A binder for this site on the Acinetobacter Knr4/Smi1-like domain-containing protein faced a mixed chemical surface. Aliphatic and aromatic side chains lay among serines, amides and aspartates, across both helices and loops. The problem was to cover the nonpolar groups without leaving their polar neighbors short of water or hydrogen-bond partners.

Target sequence: MISNQWNWSDFGLVGDNSGISFEEIEQIESILDIKFPTSYKDLVHYANPAYIEIGCFDYDLDNEGSISDFFPLTISYDHDSVLWHSTNNEHVPKDMVPFARDAGDFLICFDYRESKLKPKIIFLDPFSQDLWIVSDDFENFLKILHA

Starting minibinder, 75 residues: QHFFDEPLGAPEILRQLEEHAPPKLYEAIKRFFEANGVDVDDPALPTTPKAKLAHDIAANRLQEVLEQKEEARQQ

Predicted starting complex, target first:
Amino acid sequence: MISNQWNWSDFGLVGDNSGISFEEIEQIESILDIKFPTSYKDLVHYANPAYIEIGCFDYDLDNEGSISDFFPLTISYDHDSVLWHSTNNEHVPKDMVPFARDAGDFLICFDYRESKLKPKIIFLDPFSQDLWIVSDDFENFLKILHA
Amino acid sequence: QHFFDEPLGAPEILRQLEEHAPPKLYEAIKRFFEANGVDVDDPALPTTPKAKLAHDIAANRLQEVLEQKEEARQQ
Repeated sequence: MISNQWNWSDFGLVGDNSGISFEEIEQIESILDIKFPTSYKDLVHYANPAYIEIGCFDYDLDNEGSISDFFPLTISYDHDSVLWHSTNNEHVPKDMVPFARDAGDFLICFDYRESKLKPKIIFLDPFSQDLWIVSDDFENFLKILHA
Repeated sequence: QHFFDEPLGAPEILRQLEEHAPPKLYEAIKRFFEANGVDVDDPALPTTPKAKLAHDIAANRLQEVLEQKEEARQQ
């Protein structure tokens, strides 16, 4: 059996091998009462946060977003972390877990409203509460990123 | 910053979070205690490794909440 590996550079993702342990990921999943997608766990285990070089995505017919930063996934106190935004950011709706922001300060979130196991990817204006479904899952989200 | 003379048990941590923290954080920590073997009604500090870790995480979150509120009050 040949194992499959992510080639993160094919997605424009760069890291320094400072990733989070799977044990700490499980602790955060327990706090949030969700499961992260396997592809996201592999990414943050590789690099946390990863840096992205090619991160534009289309969210409706005429508009695109651009990933500015992935939030770090950490149990430690960090007001810019996935955990903080999920539990302390009053502008983030219930069952949404922000994992990145775009250049315009919109949030890119796992949307757990229909499933704690298989989130969609949404783009959220945290002030207007407008939202767009960008992708059916994290792996497809990575595949649609472009320059 | 030092807010309490003694470590807080789970009931007092939850009471403080309910009073001072966003509702999502309070509910997340309450559920997290229950899932990790912290007796939410027992004021004694937990002794098993899993429950102690959960308790320590919750205590750190409370510390963050109180520090943020103190900083806001001073502005």

All structures and binding outcomes here were computed, and experiments might show something different. Every mutation was made in the binder, which initially met the target through its second and third helices.

## Variant 1: Arg61 to Tyr

In helix 3, Arg61 hydrogen-bonded to the backbone of target Ile75. Mutation to Tyr greatly improved predicted binding, and this variant became the running best. Tyr61 kept that bond and packed against target Ile31, Ile75, Ser76, Tyr77 and Leu83. Covering this largely nonpolar patch with a ring probably outweighed the loss of a salt bridge to target Asp33 and a hydrogen bond to Ser30.

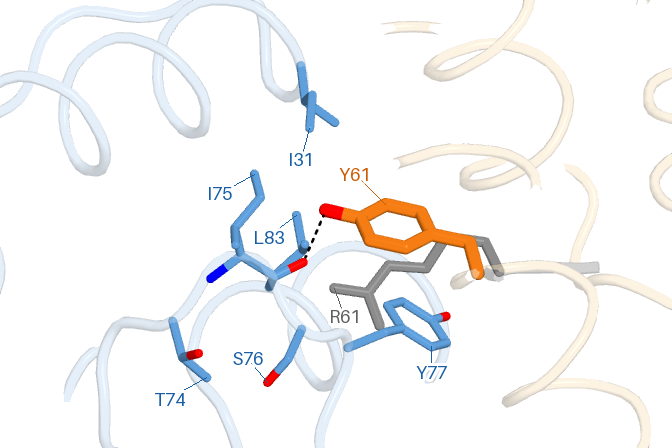
Arg61 to Tyr, with the old side chain in gray, the new one in orange, and target residues including Ile31, Ile75, Tyr77 and Leu83 in blue. Throughout, dashed lines are the polar contacts of just the one model drawn; the text follows the consensus of the predictions, so the two can differ.

## Variant 2: Leu25 to Phe, Glu64 to Leu

Leu25 in helix 2 rested against target Tyr77 and Thr87, while Glu64 in helix 3 also touched Tyr77. The pair was predicted to be severely damaging. The binder could not be placed reliably, leaving no contacts to explain the loss or assign it to either mutation.

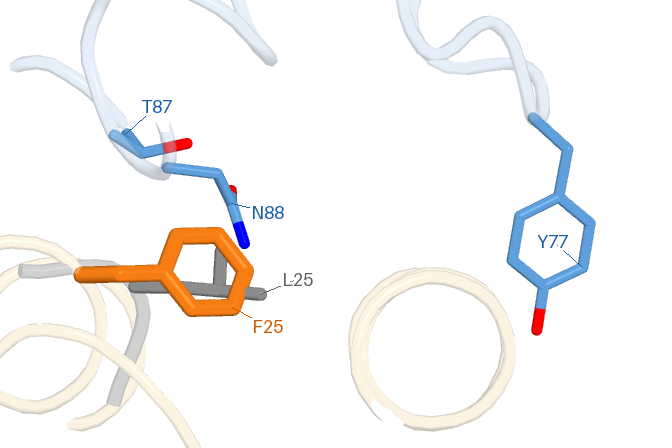
Leu25 to Phe beside target Tyr77, Thr87 and Asn88.

## Variant 3: Val65 to Trp

Val65 in helix 3 lay against target Tyr77. With Trp there, predicted binding was sharply reduced. The indole kept that contact and hydrogen-bonded to target Asn88, but binder Leu25 lost its contact with Tyr77, and binder Tyr61 lost both its packing with target Ile31 and its backbone hydrogen bond. The bulky ring apparently unsettled its neighbors.

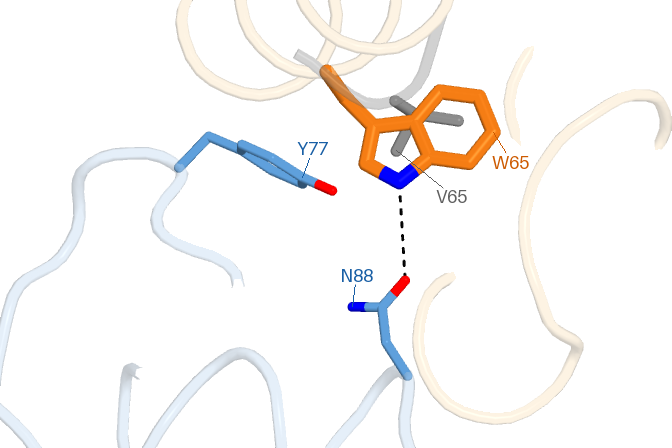
Val65 to Trp with target Tyr77 and Asn88.

## Variant 4: Leu25 to Ile

Leu25, in contact with target Tyr77 and Thr87, was exchanged for its isomer. Predicted binding was greatly reduced, and no dependable complex emerged. Since the two residues are similarly hydrophobic, shape was the likely cause: Ile branches next to the backbone, which may have suited neither the helix nor the space available.

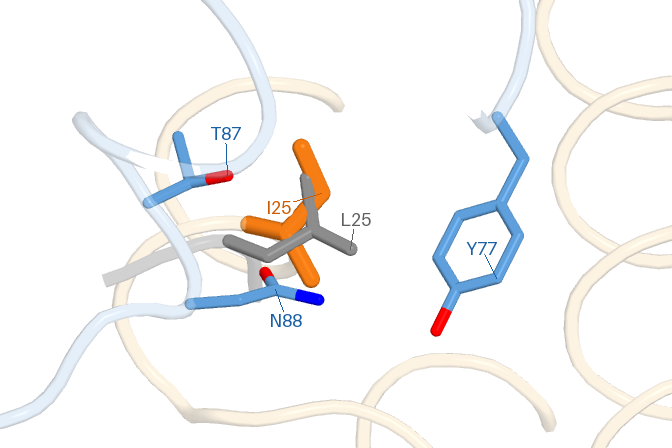
Leu25 to Ile near target Tyr77, Thr87 and Asn88.

## Variant 5: Leu25 to Asp, Tyr61 to Met

Leu25 touched target Tyr77 and Thr87, and Tyr61 covered the patch around target Ile75. Together, these mutations were predicted to be highly damaging. The binder docked differently, with Asp25 grazing target Ser30 and Met61 against target Ile31. Burying a carboxylate in place of leucine could have been costly, although its effect was not separated from that of Met61.

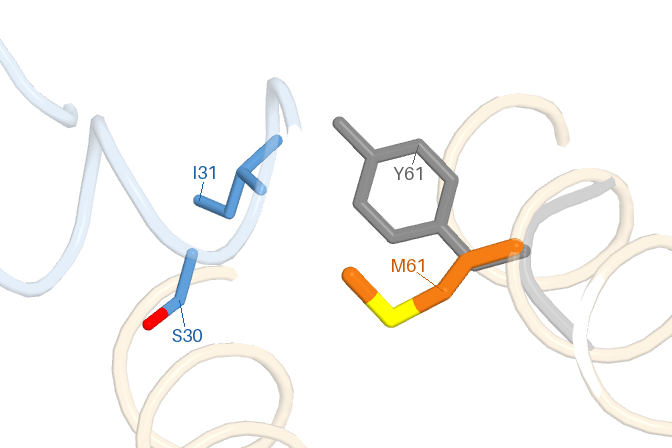
Tyr61 to Met with target Ser30 and Ile31, the old binder superimposed on the new pose.

## Variant 6: Ile57 to Val

Ile57 in helix 3 packed against target Ile75. Shortening it to Val reduced predicted binding. Val57 still reached Ile75, so the contacts offered no clear explanation, though a side chain with one carbon fewer may have filled the space less snugly.

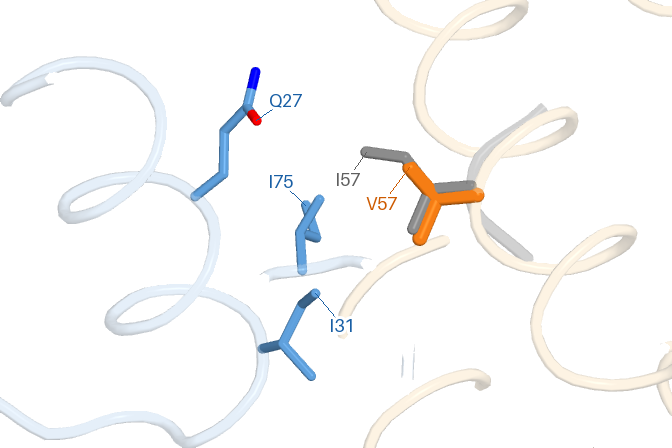
Ile57 to Val among target Gln27, Ile31 and Ile75.

## Variant 7: Ala28 to Leu

The methyl group of Ala28 in helix 2 sat on target Ile31. Leu was predicted to be tolerated but brought no gain and was not kept. It only brushed target Ile31, Leu32 and Thr87, while binder Lys24 lost its hydrogen bond to target Ser86. The extra bulk seemed to find no pocket to fill.

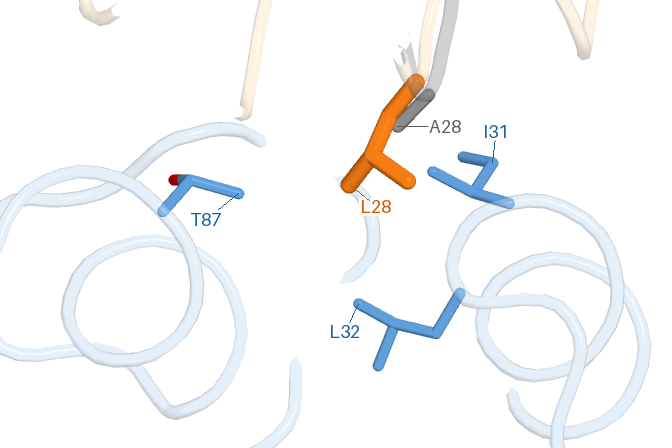
Ala28 to Leu beside target Ile31, Leu32 and Thr87.

## Variant 8: Pro22 to Ser, Lys24 to Leu

Pro22, in the loop before helix 2, touched target Asn88. Lys24, within that helix, lay against target Thr87 and hydrogen-bonded to the backbones of Ser86 and Val92. Predicted binding was reduced by the double mutation. Ser22 bonded to the backbone of target Thr87, whereas Leu24 retained only the packing. Losing a donor for the target's carbonyls was a plausible cause, as was losing proline's rigidity.

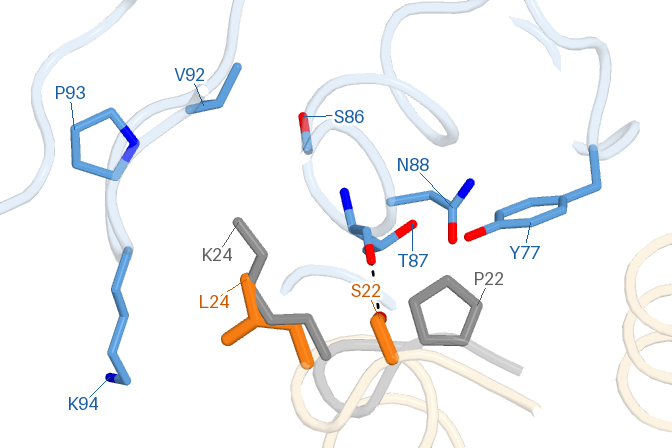
Lys24 to Leu and Pro22 to Ser, with target residues including Ser86, Thr87, Asn88 and Val92.

## Variant 9: Leu25 to Lys

This mutation put a positive charge where Leu25 met target Tyr77 and Thr87. A large reduction in predicted binding followed, and the binder's placement became uncertain. The position was probably too sheltered from water to accommodate an ammonium group.

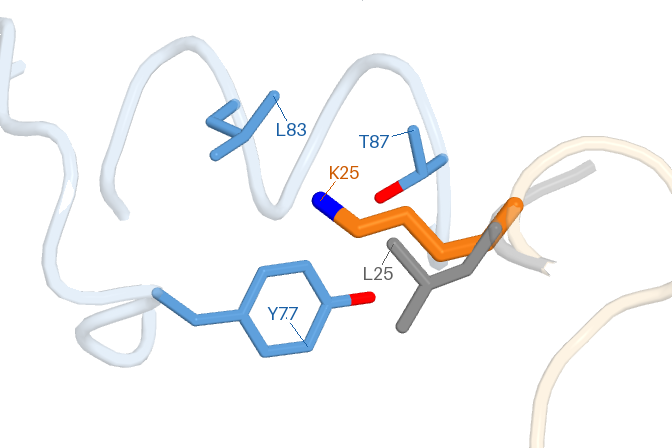
Leu25 to Lys, overlaid on the earlier design's pose, with target Tyr77, Leu83 and Thr87.

## Variant 10: Phe32 to Thr, Ile57 to Met

Phe32 in helix 2 covered target Ser30 and Ile31, and Ile57 met target Ile75. The combination strongly reduced predicted binding. Thr32 scarcely reached target Ile31, Met57 contacted Ile31 instead of Ile75, and binder Tyr61 came away from target Tyr77. Nonpolar packing appeared to have loosened on both helices, and either mutation could have contributed.

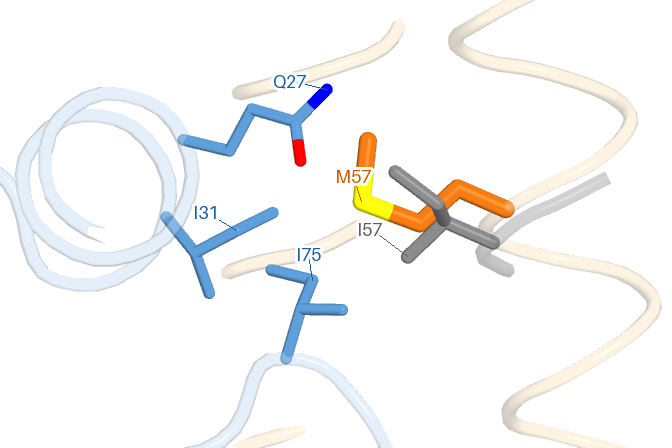
Ile57 to Met with target Gln27, Ile31 and Ile75.

## Variant 11: Lys24 to Tyr, Arg31 to His

Both original helix 2 residues donated hydrogen bonds to the target backbone, Lys24 at Ser86 and Val92, and Arg31 at Ile31. They also touched target Thr87 and Asp33, respectively. Replacing both was predicted to be very damaging, and no trustworthy binding geometry resulted. The rings may have lacked the flexible reach and charge of the originals, but neither was tested alone.

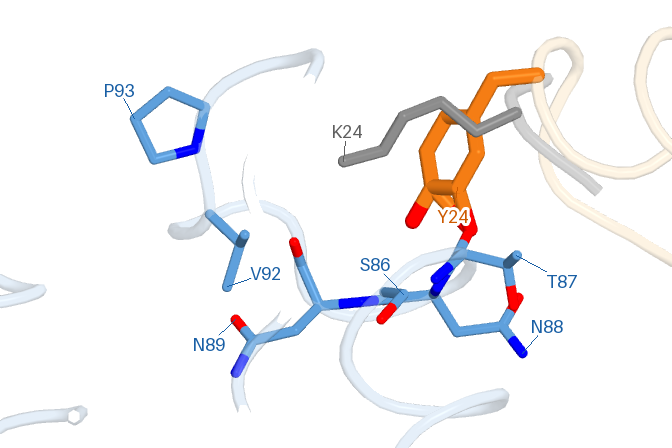
Lys24 to Tyr near target Ser86, Thr87, Asn89 and Val92.

## Variant 12: Lys24 to Arg, Phe32 to Tyr

Lys24 contacted target Ser86, Thr87 and Val92, while Phe32 lay over target Ser30 and Ile31. Predicted binding improved, and both mutations joined Tyr61 in the running best. Arg24 kept the Val92 backbone bond, lost the one to Ser86, and packed along target Thr87 and Lys94. Tyr32 preserved the ring contacts and hydrogen-bonded to target Gln27, which binder Leu53 now touched too. Each mutation extended the existing chemistry, so either might have supplied the gain.

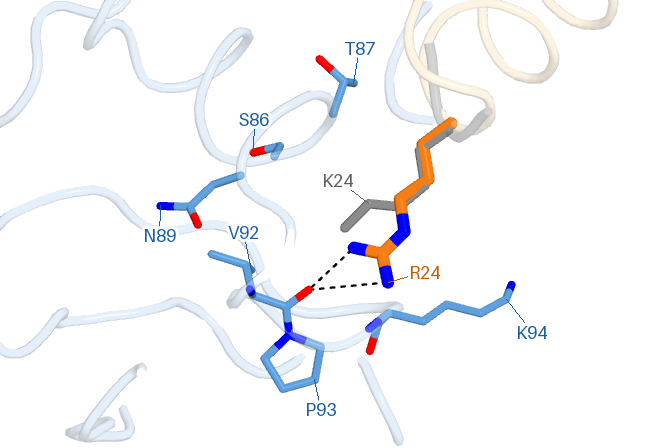
Lys24 to Arg beside target Ser86, Thr87, Val92 and Lys94.

## Variant 13: Leu53 to Arg, Ala59 to Ser

In helix 3, Leu53 leaned on target Gln27, and Ala59 had no consistent target contact. The mutations left predicted binding essentially unchanged, so the running best stood. Arg53 retained the Gln27 contact and formed a salt bridge with target Glu23, while Ser59 found no steady partner. An ion pair exposed to water may have been worth little here.

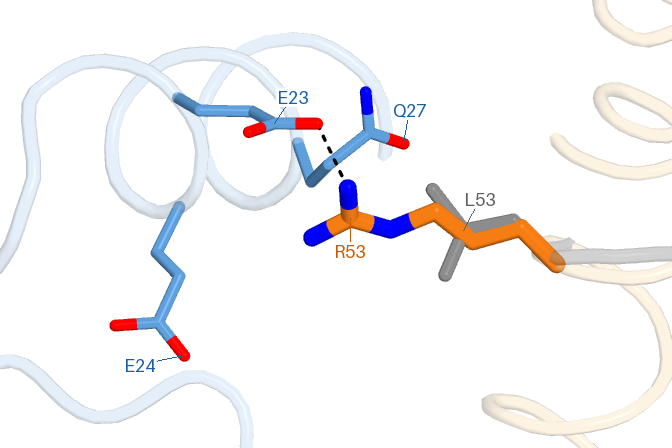
Leu53 to Arg with target Glu23, Glu24 and Gln27.

## Variant 14: Leu53 to Arg, Tyr61 to Ile

Leu53 touched target Gln27, while Tyr61 spanned target Ile31, Ile75, Ser76, Tyr77 and Leu83 and bonded to the Ile75 backbone. This pair was predicted to be advantageous and was carried into the new running best.

Arg53 packed against Gln27, and Ile61 kept only the Tyr77 contact. Binder Ile29 gained packing with target Ile31, although binder Glu64 came near the like charge of target Asp78. These contacts did not readily explain the improvement. Variant 13 hinted that Ile61 mattered more than Arg53, but neither was isolated.

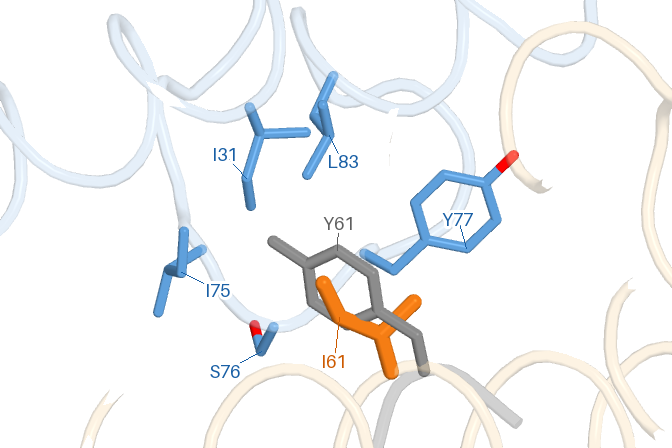
Tyr61 to Ile among target Ile31, Ile75, Ser76, Tyr77 and Leu83.

## Variant 15: Leu25 to Ser, Ala35 to Ile

Leu25 still sat against target Tyr77 and Thr87, whereas Ala35, farther along helix 2, made no lasting target contact. The variant showed reduced predicted binding. Ser25 hydrogen-bonded to Tyr77 and the Thr87 backbone, and Ile35 skimmed target Ser30, but binder Ala28 and Ile29 both lost target Ile31. The new polar bonds apparently did not repay the lost nonpolar packing.

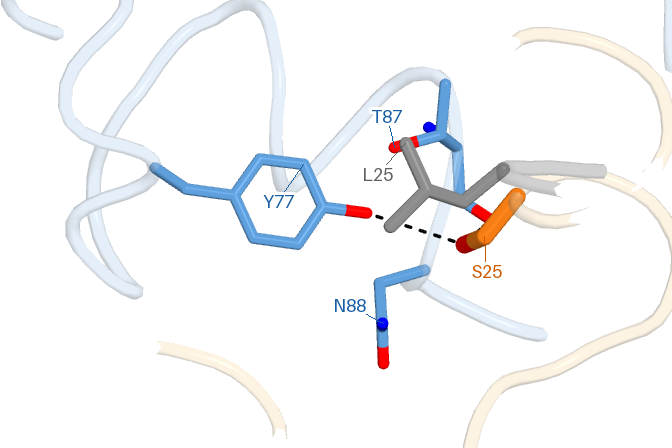
Leu25 to Ser with target Tyr77, Thr87 and Asn88.

## Variant 16: Arg53 to Leu, Glu64 to Leu

Arg53 rested on target Gln27, and Glu64 lay against target Tyr77, close to Asp78. Predicted binding was about the same with two leucines, and neither was adopted. Leu53 maintained the Gln27 contact, while Leu64 only grazed Tyr77 and Asp78. Relief of charge repulsion may have been offset by poorer packing.

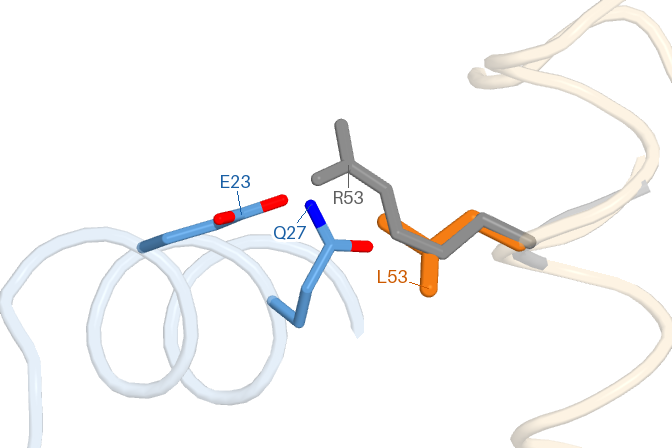
Arg53 to Leu beside target Glu23 and Gln27.

## Variant 17: Leu25 to Phe, Ile61 to Phe

Leu25 and Ile61 both touched target Tyr77, with Leu25 also reaching Thr87. The two rings were predicted to be tolerated, without displacing the running best. Phe25 kept leucine's partners, and Phe61 covered the patch once occupied by Tyr61. Binder Glu64 and Gln68 gained hydrogen bonds to the target, perhaps balancing the loss of packing by binder Ala28 and Ile29. The contrast with variant 2 suggested that the fit of Phe25 depended on its neighbors.

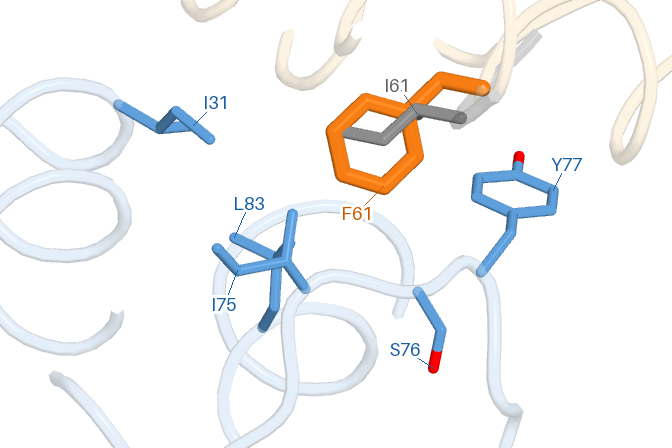
Ile61 to Phe with target Ile31, Ile75, Ser76, Tyr77 and Leu83.

## Variant 18: Val65 to Leu

Val65, against target Tyr77, was enlarged by one carbon. Predicted binding remained effectively unchanged, and Val was retained. Leu65 made only glancing contact with target Tyr77 and Asn88. The position seemed to allow modest growth without rewarding it, whereas the much larger Trp had been damaging in an earlier background.

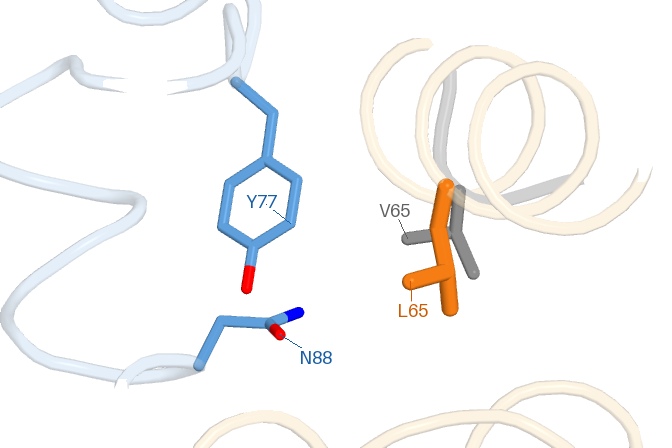
Val65 to Leu near target Tyr77 and Asn88.

## The overall best design

Variant 14 was the overall best, with a confidently modelled interface and greatly improved predicted binding relative to the start. Its net mutations were Lys24 to Arg, Phe32 to Tyr, Leu53 to Arg and Arg61 to Ile, the last by way of Tyr.

Final sequence: QHFFDEPLGAPEILRQLEEHAPPRLYEAIKRYFEANGVDVDDPALPTTPKAKRAHDIAANILQEVLEQKEEARQQ

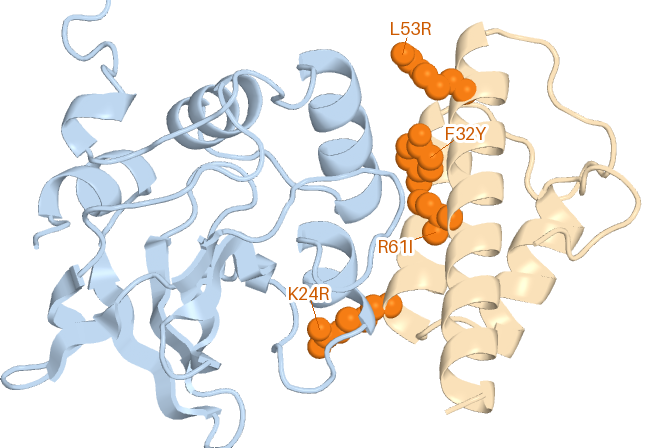
The whole final complex, with the target in pale blue, the binder in pale orange, and side chains that differ from the start as orange spheres.

## What the predictions favored

The predictions favored a nonpolar center over target Ile31, Ile75 and Tyr77. Binder position 61 did well with Tyr, Ile or Phe, so hydrophobic character seemed more important than a hydrogen bond there. Leu was the dependable choice at 25, with Phe accepted only in the variant that also carried Phe61. Ile was preferred at 57, Val or Leu served at 65, and Ala sufficed at 28.

Around that center, the favored designs used long, basic side chains at binder positions 24 and 31 to reach backbone carbonyls of target Val92 and Ile31. An aromatic ring at binder position 32 covered target Ser30 and Ile31, with Tyr also bonding to Gln27. Binder position 53 accepted either Leu or Arg.

The predictions argued against charge or branching next to the backbone at binder position 25, shortening at 57, Arg at 61 and Trp at 65. Less directly, paired mutations cautioned against Ser at 25 and against removing the basic groups at 24 and 31 or the ring at 32. New hydrogen bonds were generally a poor trade when they came at the expense of the central nonpolar packing.